Side-chain substitutions in a nanobody directed at a Paraglaciecola YqcC-like protein

The starting design is a 125-residue nanobody whose three CDR loops lie against a largely helical surface of a YqcC-like domain-containing protein from Paraglaciecola. All structures and outcomes here are computed, and no affinity has been measured.

Target sequence: MPCSASEVQVLKLLSQLTVALKTAEQWSSSPPSLWAMQSELPFACDRLGFAQWLQFIFIPKMNELLQEEKPLPTRMALMPMALEWAKEYTTGQPTREPVLEVLAQIDLQFSGAE

Starting nanobody: QVQLVESGGGSVQAGGSLRLSCAASGQTSKIFIMGWFRQAPGKEREGVAALATVLGDTYYADSVKGRFTVSLDNAKNTVYLQMNSLKPEDTALYYCAATKNAYYDPLEPEYYDYWGQGTQVTVSA

Predicted structure:
Amino acid sequence: MPCSASEVQVLKLLSQLTVALKTAEQWSSSPPSLWAMQSELPFACDRLGFAQWLQFIFIPKMNELLQEEKPLPTRMALMPMALEWAKEYTTGQPTREPVLEVLAQIDLQFSGAE
Amino acid sequence: QVQLVESGGGSVQAGGSLRLSCAASGQTSKIFIMGWFRQAPGKEREGVAALATVLGDTYYADSVKGRFTVSLDNAKNTVYLQMNSLKPEDTALYYCAATKNAYYDPLEPEYYDYWGQGTQVTVSA
């Protein structure tokens, strides 16, 4: 089951992201509607929340790249949306900071320009 | 496209040991997690132990920690579950499972794509 060093790092980050989303209670038990999944806007911003986009679009797409041995992204900019999403925090919910920490690492891992 | 075949089940008295094997065949590249689940009659299927095949991490249900050990033979695409200090409550049909997904909960059955037919473990008092 060979993976390159960068593929191993992506696998680690996706695993960490999944755990962080669950700990923040931002991991859904059922998928969005087919209509919501067909959004063509950036981050599916008209039909999905950011956590839903991470769970149902971003993570599965990254897994597809790992499975098909396709080139990994060389540009990644998740943090602007993540910071806006973090402003939606409601008192009594688990902190979203662990998710932000993982997303920042993902951005750093795959963004060559800043 | 992945077949999982369990073996090693059987009957043993409490305090005994068994070793389960799960051989994976077919398109086994990029399987990221292999796990063991069990189901007793009238109960829901529950996670027992799992191993991240690339990352190396292992995961155990609290009820089996210190008694069960999961391991992998990469050359044979075979995962093992060493079960020591068996108790009657360990009696169940044990399933091997695997996933190619990087987004998983190691002990939750809903995250696994491939399943074996199961092997019976019976522990008598």
């Amino acid at each position: 089951m060979p993976c390159s060093a960068s593929e191993v790092q992506v696998l680690k980050l996706l695993s960490q992201l999944t755990v962080a989303l669950k700990t923040a209670e931002q991991w859904s038990s059922s998928p969005p509607s087919l209509w919501a999944m067909q959004s063509e806007l950036p981050f599916a911003c008209d039909r999905l929340g950011f956590a839903q986009w991470l769970q149902f679009i971003f993570i599965p797409k990254m897994n597809e790249l790992l499975q098909e041995e396709k080139p990994l992204p060389t540009r990644m900019a998740l943090m602007p949306m993540a910071l806006e999403w973090a402003k939606e925090y409601t008192t009594g919910q688990p902190t979203r900071e662990p998710v932000l920490e993982v997303l920042a690492q993902i951005d750093l891992q795959f963004s060559g320009a800043e | 496209q992945v077949q999982l075949v369990e073996s090693g089940g059987g009957s043993v008295q409490a305090g005994g040991s068994l070793r389960l094997s799960c051989a994976a065949s077919g398109q086994t590249s990029k399987i990221f997690i292999m796990g063991w689940f069990r189901q007793a009659p009238g109960k829901e299927r529950e996670g027992v132990a799992a191993l991240a095949t690339v990352l190396g991490d292992t995961y155990y249900a609290d009820s089996v920690k210190g008694r069960f050990t999961v391991s992998l033979d990469n050359a044979k695409n075979t995962v093992y579950l060493q079960m020591n200090s068996l108790k009657p409550e360990d009696t169940a049909l044990y399933y091997c499972a695997a996933t190619k997904n990087a987004y998983y909960d190691p002990l939750e059955p809903e995250y696994y794509d491939y399943w074996g037919q199961g092997t019976q473990v019976t522990v008598s008092a």

Numbering runs sequentially along each chain, without an antibody scheme. In CDR1, K30 forms salt bridges with target E7 and E69, while F32 rests on target L11 and L66. V54 and L55 of CDR2 also cover L11. CDR3 lies along target I59, P60, N63 and Q67, and makes polar contacts with K22 and W27. Each step modifies the parent sequence, meaning the best design so far, and is compared with it.

The first step is Y103Q, and predicted binding strength is far lower than for the parent sequence. The CDR3 tyrosine lies against target I59, P60 and N63, whereas the glutamine variant has no reliably modelled complex. A flexible amide is probably a poor replacement for a broad ring on this partly nonpolar surface.

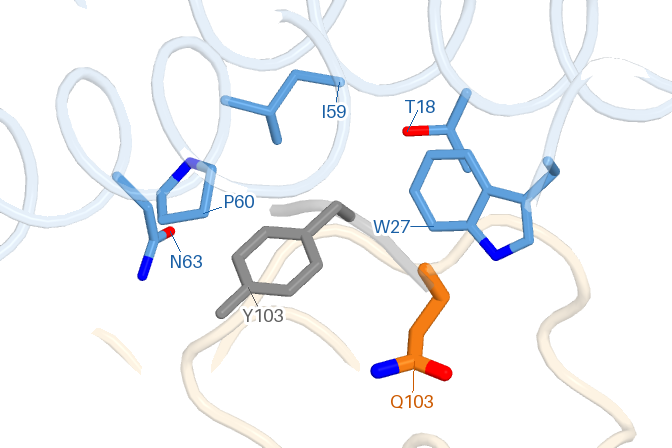
Y103Q laid onto the parent pose near target I59, P60 and N63, with the old side chain gray, the new one orange and target residues blue, as in all close-ups. Only one of the repeated predictions is pictured each time, with dashes for its possible hydrogen bonds; only those that persist from model to model count as bonds in the text.

The Y104F/D105K form of the binder is predicted to grip the target much less tightly. Y104 only grazes target S15, T18 and K22, while D105 pairs with K22. No dependable pose emerges for the variant. Reversing the charge beside K22 could cause repulsion, although the two substitutions cannot be separated.

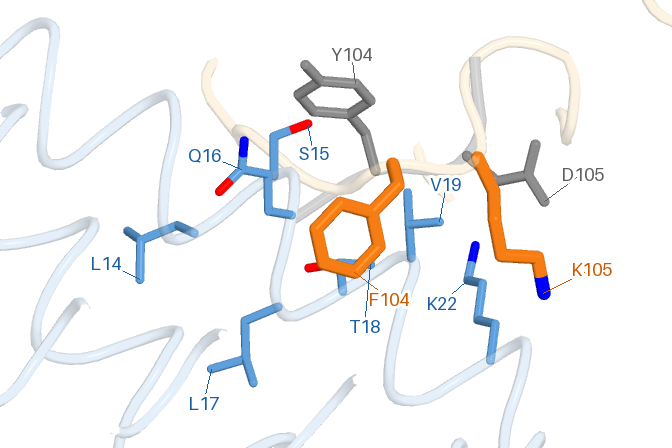
Y104F/D105K laid onto the parent pose near target S15, T18 and K22.

Y111G is expected to weaken the complex. Glycine removes the tyrosine's hydrogen bond to target W27, and the binder's placement becomes uncertain. The loss of a large side chain may also loosen CDR3 itself.

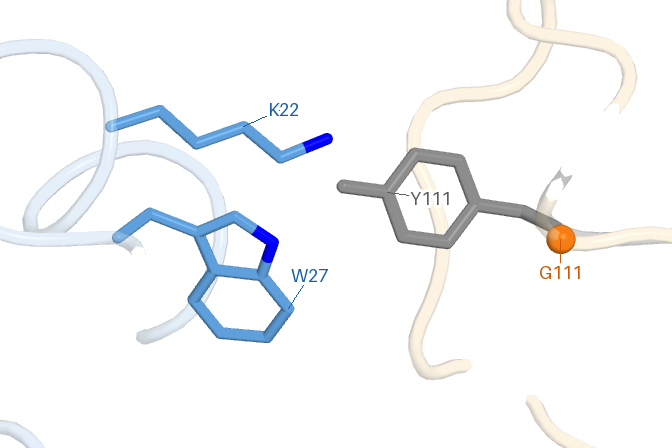
Y111G laid onto the parent pose near target K22 and W27.

For K100P, the modelled outcome is a large loss of engagement. K100 rests against target Q67 and hydrogen-bonds to it through the backbone. Proline lacks an amide hydrogen and restricts backbone geometry, so it may distort this stretch of CDR3. The variant has no well-defined pose.

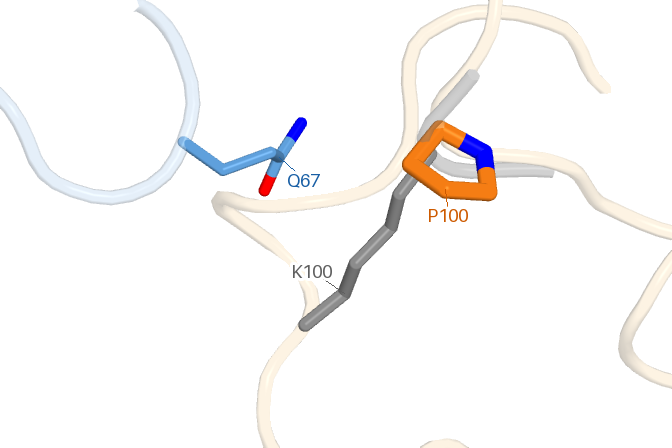
K100P laid onto the parent pose beside target Q67.

Predicted binding strength for K30R/I31V is higher than for the parent sequence. Arginine keeps the salt bridges to target E7 and E69 and the hydrogen bond to the L66 backbone, and adds bonds to the backbones of M1 and P2. Its guanidinium group can serve several acceptors at once. Position 31 makes no steady contact before or after, so arginine is the likelier cause, though it is not tested alone. Elsewhere, binder F32 gains contact with target C3 and binder N101 bonds to Q67, while the D105 salt bridge disappears. Both substitutions are carried forward.

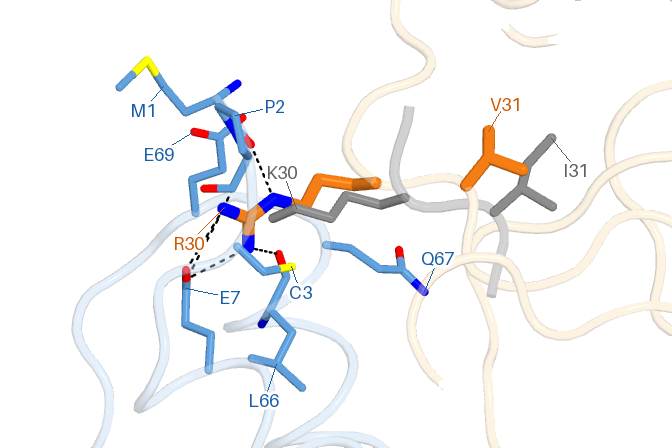
K30R/I31V with target M1, P2, E7, L66 and E69.

The A102F form is predicted to hold the target more tightly. In the current parent sequence, alanine offers only a backbone hydrogen bond to target N63. Phenylalanine preserves that bond and spreads across L11, L14, S15, I59 and N63, apparently covering a hydrophobic patch that a methyl group cannot fill. Binder F32 also gains contact with Q67. A102F joins the parent sequence.

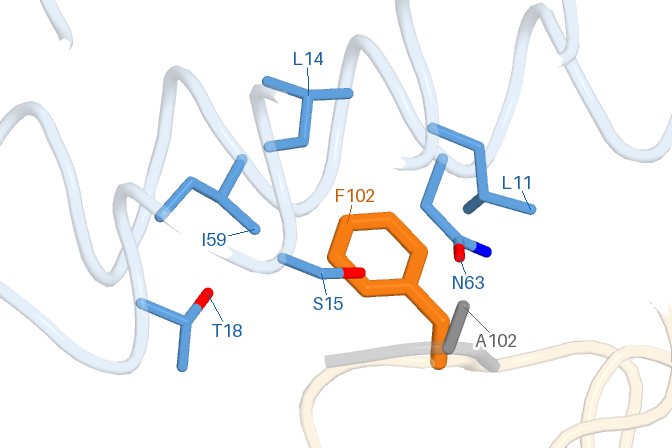
A102F among target L11, L14, S15, I59 and N63.

S29R/F32L is expected to weaken the complex greatly. S29 bonds to the backbone of target M1, and F32 now touches C3, L11, L66 and Q67, but the variant cannot be placed with confidence. Leucine may cover too little of this surface, or arginine may crowd the target's N-terminus.

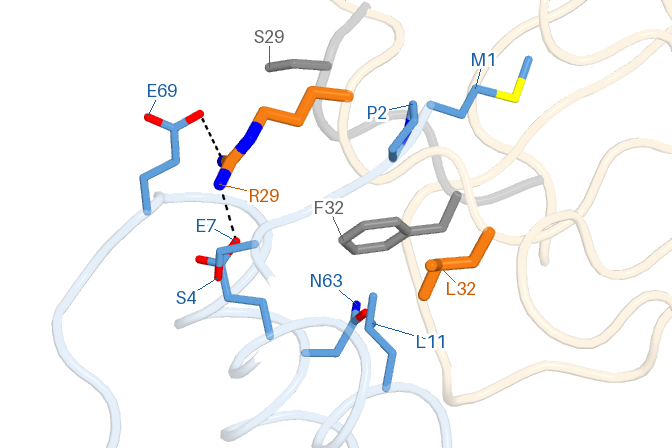
S29R/F32L near target M1, P2, L11 and N63.

With R30Q/F102D, the computed result is a large loss of engagement. Glutamine cannot form the arginine's salt bridge to target E7, and aspartate puts a charge where the ring meets L11, L14 and I59. Either could explain the absence of a reliable pose.

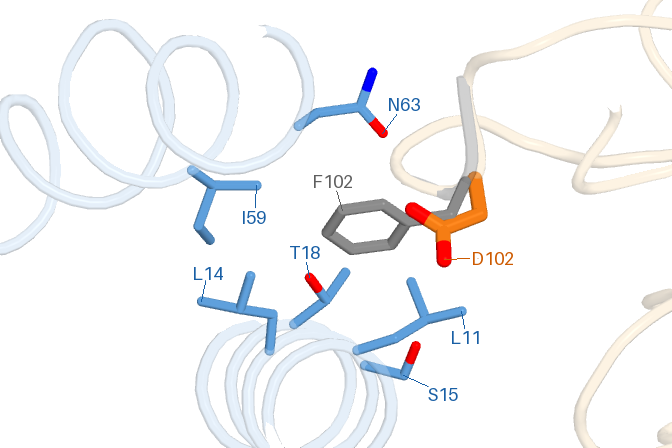
The F102D substitution of R30Q/F102D, laid onto the parent pose near target L11, L14 and I59.

For R30L, predicted binding strength falls far below that of the parent sequence. The leucine side chain can reproduce neither the salt bridge nor the hydrogen bonds to the target backbone at M1, P2 and L66. No convincing complex is found, suggesting that nonpolar bulk is insufficient here.

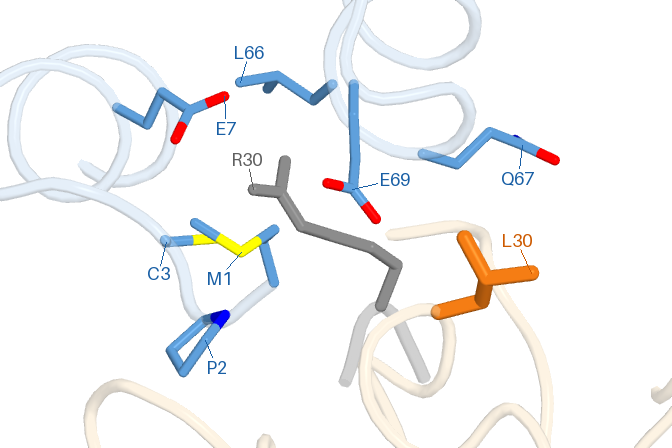
R30L laid onto the parent pose near target M1, E7, L66 and E69.

The R30D form is modelled as gripping much less tightly, with no settled pose. A short acidic side chain replaces the cation beside target E7 and E69, where it probably meets repulsion and cannot donate the arginine's hydrogen bonds.

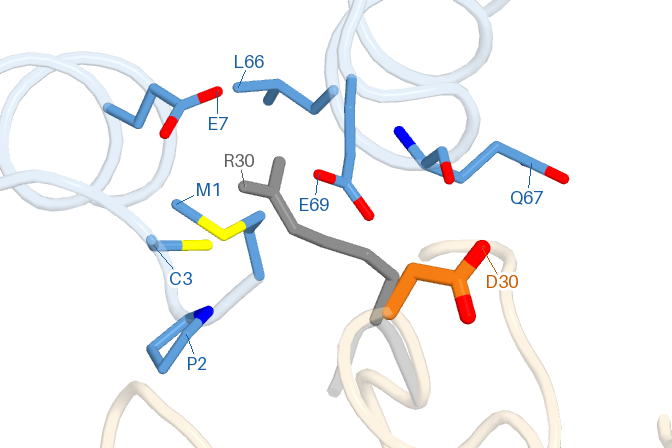
R30D laid onto the parent pose near target E7 and E69.

V54S/F102Y is expected to make the complex far weaker. V54 had covered target V8 and L11, but the binder now adopts a different pose, with S54 merely brushing P80 and E84. Y102 lies against target C45, G49, F50, W53 and M81 and bonds to the backbones of L48 and F50. Serine's smaller, polar side chain or tyrosine's added hydroxyl may disfavor the original site, and the new contacts evidently do not compensate.

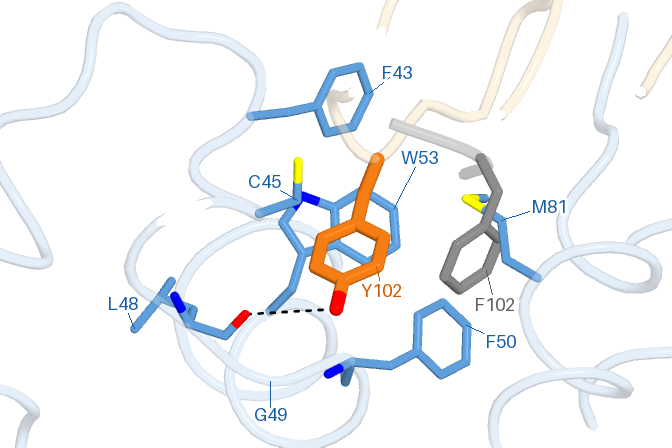
The F102Y substitution of V54S/F102Y, with the old binder laid onto the new pose near target C45, F50, W53 and M81.

F102R brings a large predicted loss of engagement. The ring's contacts with target L11, L14 and I59 give way to an uncertain pose. Arginine is also large, so this single substitution suggests that the patch needs nonpolar character as well as size.

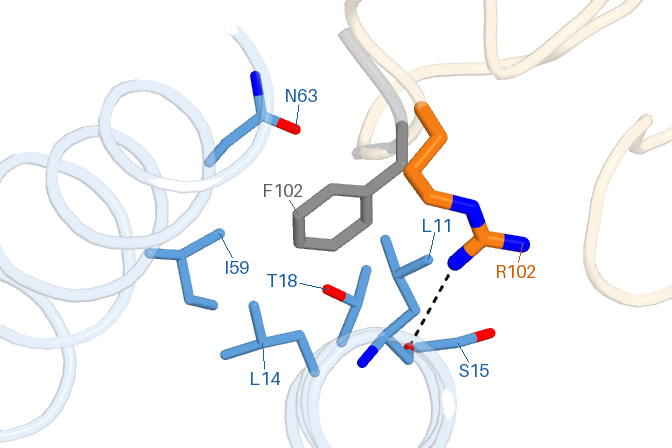
F102R near target L11, L14 and I59.

Binding of the F32G variant is computed to be far weaker than that of the parent sequence. Glycine leaves no side chain to span target C3, L11, L66 and Q67, and no reliable complex results. The ring probably both covers this surface and steadies CDR1.

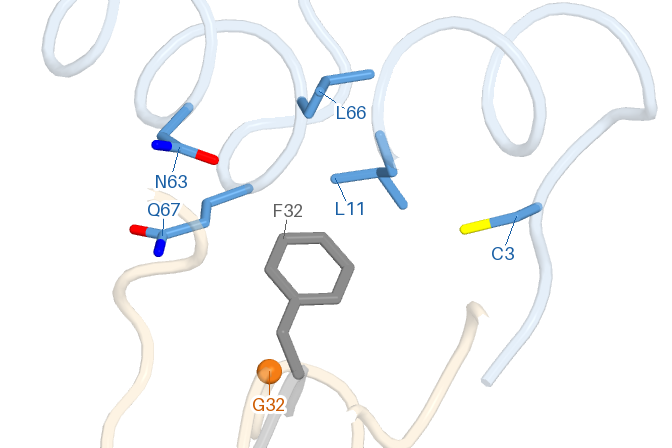
F32G near target C3, L11, L66 and Q67.

The S29N/F32Y form is predicted to hold the target much less tightly and lacks a dependable pose. Tyrosine retains the ring but may bring a hydroxyl too close to target L11 and L66, while asparagine may disturb the serine's bond to M1. Neither substitution can be singled out.

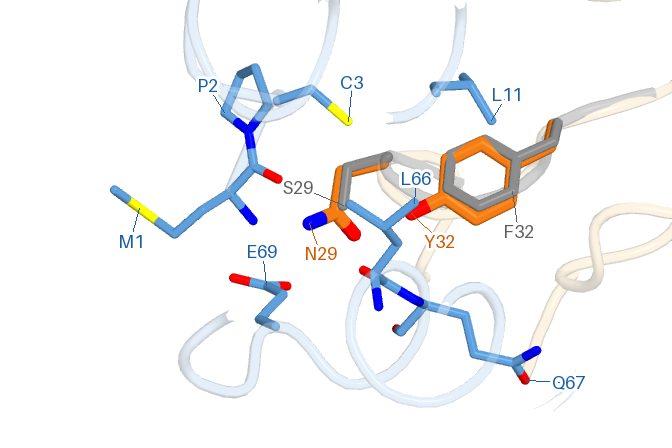
S29N/F32Y laid onto the parent pose near target M1, C3, L11 and L66.

Y104N is expected to strengthen the complex. The tyrosine has no steady target contact in the parent sequence, asparagine only brushes target W27, and the bond from binder N101 to Q67 is lost. These contacts do not explain the gain, which might arise from the conformation of CDR3. Y104N is carried forward.

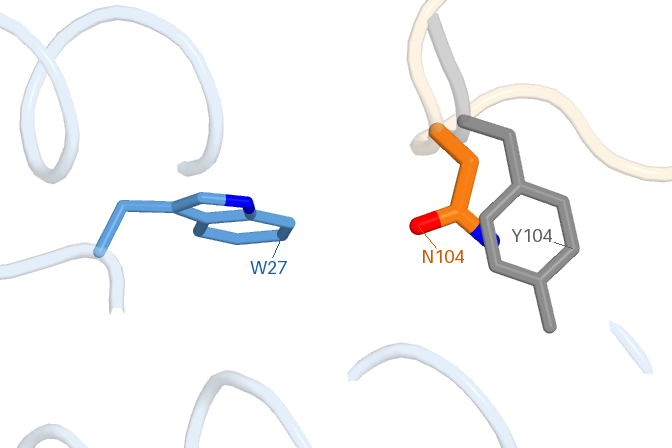
Y104N beside target W27.

For R30M, the predicted outcome is a large loss of engagement, with no well-defined pose. Methionine is long and flexible but cannot replace the salt bridges to target E7 and E69 or the bonds to the M1 and L66 backbones. As with leucine and aspartate, the missing cationic hydrogen-bond donor is the likely reason.

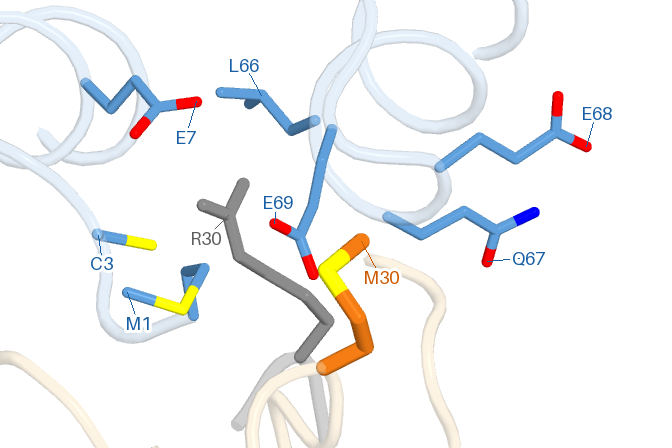
R30M laid onto the parent pose near target M1, E7, L66 and E69.

The best design overall is K30R/I31V/A102F/Y104N, which has a confidently modelled interface and is predicted to bind far better than the starting nanobody.

Final nanobody: QVQLVESGGGSVQAGGSLRLSCAASGQTSRVFIMGWFRQAPGKEREGVAALATVLGDTYYADSVKGRFTVSLDNAKNTVYLQMNSLKPEDTALYYCAATKNFYNDPLEPEYYDYWGQGTQVTVSA

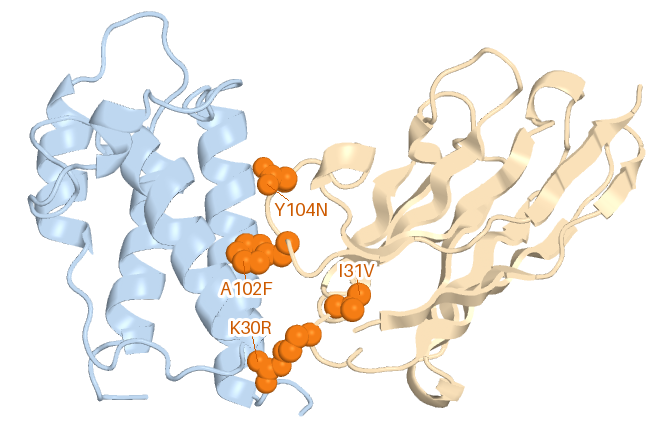
The whole final complex, with the target pale blue, the binder pale orange and side chains that differ from the start as orange spheres.

Against this target, the predictions favor a long, positively charged side chain at binder position 30, where arginine reaches target E7, E69 and nearby backbone carbonyls. They favor phenylalanine at 32 and 102, covering the hydrophobic surface formed by target L11, L14, I59 and L66, and tyrosine at 103 against W27, I59, P60 and N63. Binder S29 at the target's N-terminus, V54 and L55 over L11, and backbone bonds from K100 and F102 to N63 complete the interface, although the first three residues are not tested individually. Asparagine is preferred to tyrosine at the peripheral position 104. The predictions argue against nonpolar or acidic residues at 30, charge at 102, proline at 100, and removal of the rings at 32, 103 or 111. Even conservative exchanges of the two phenylalanines warrant caution, though these lose only in combination with another substitution.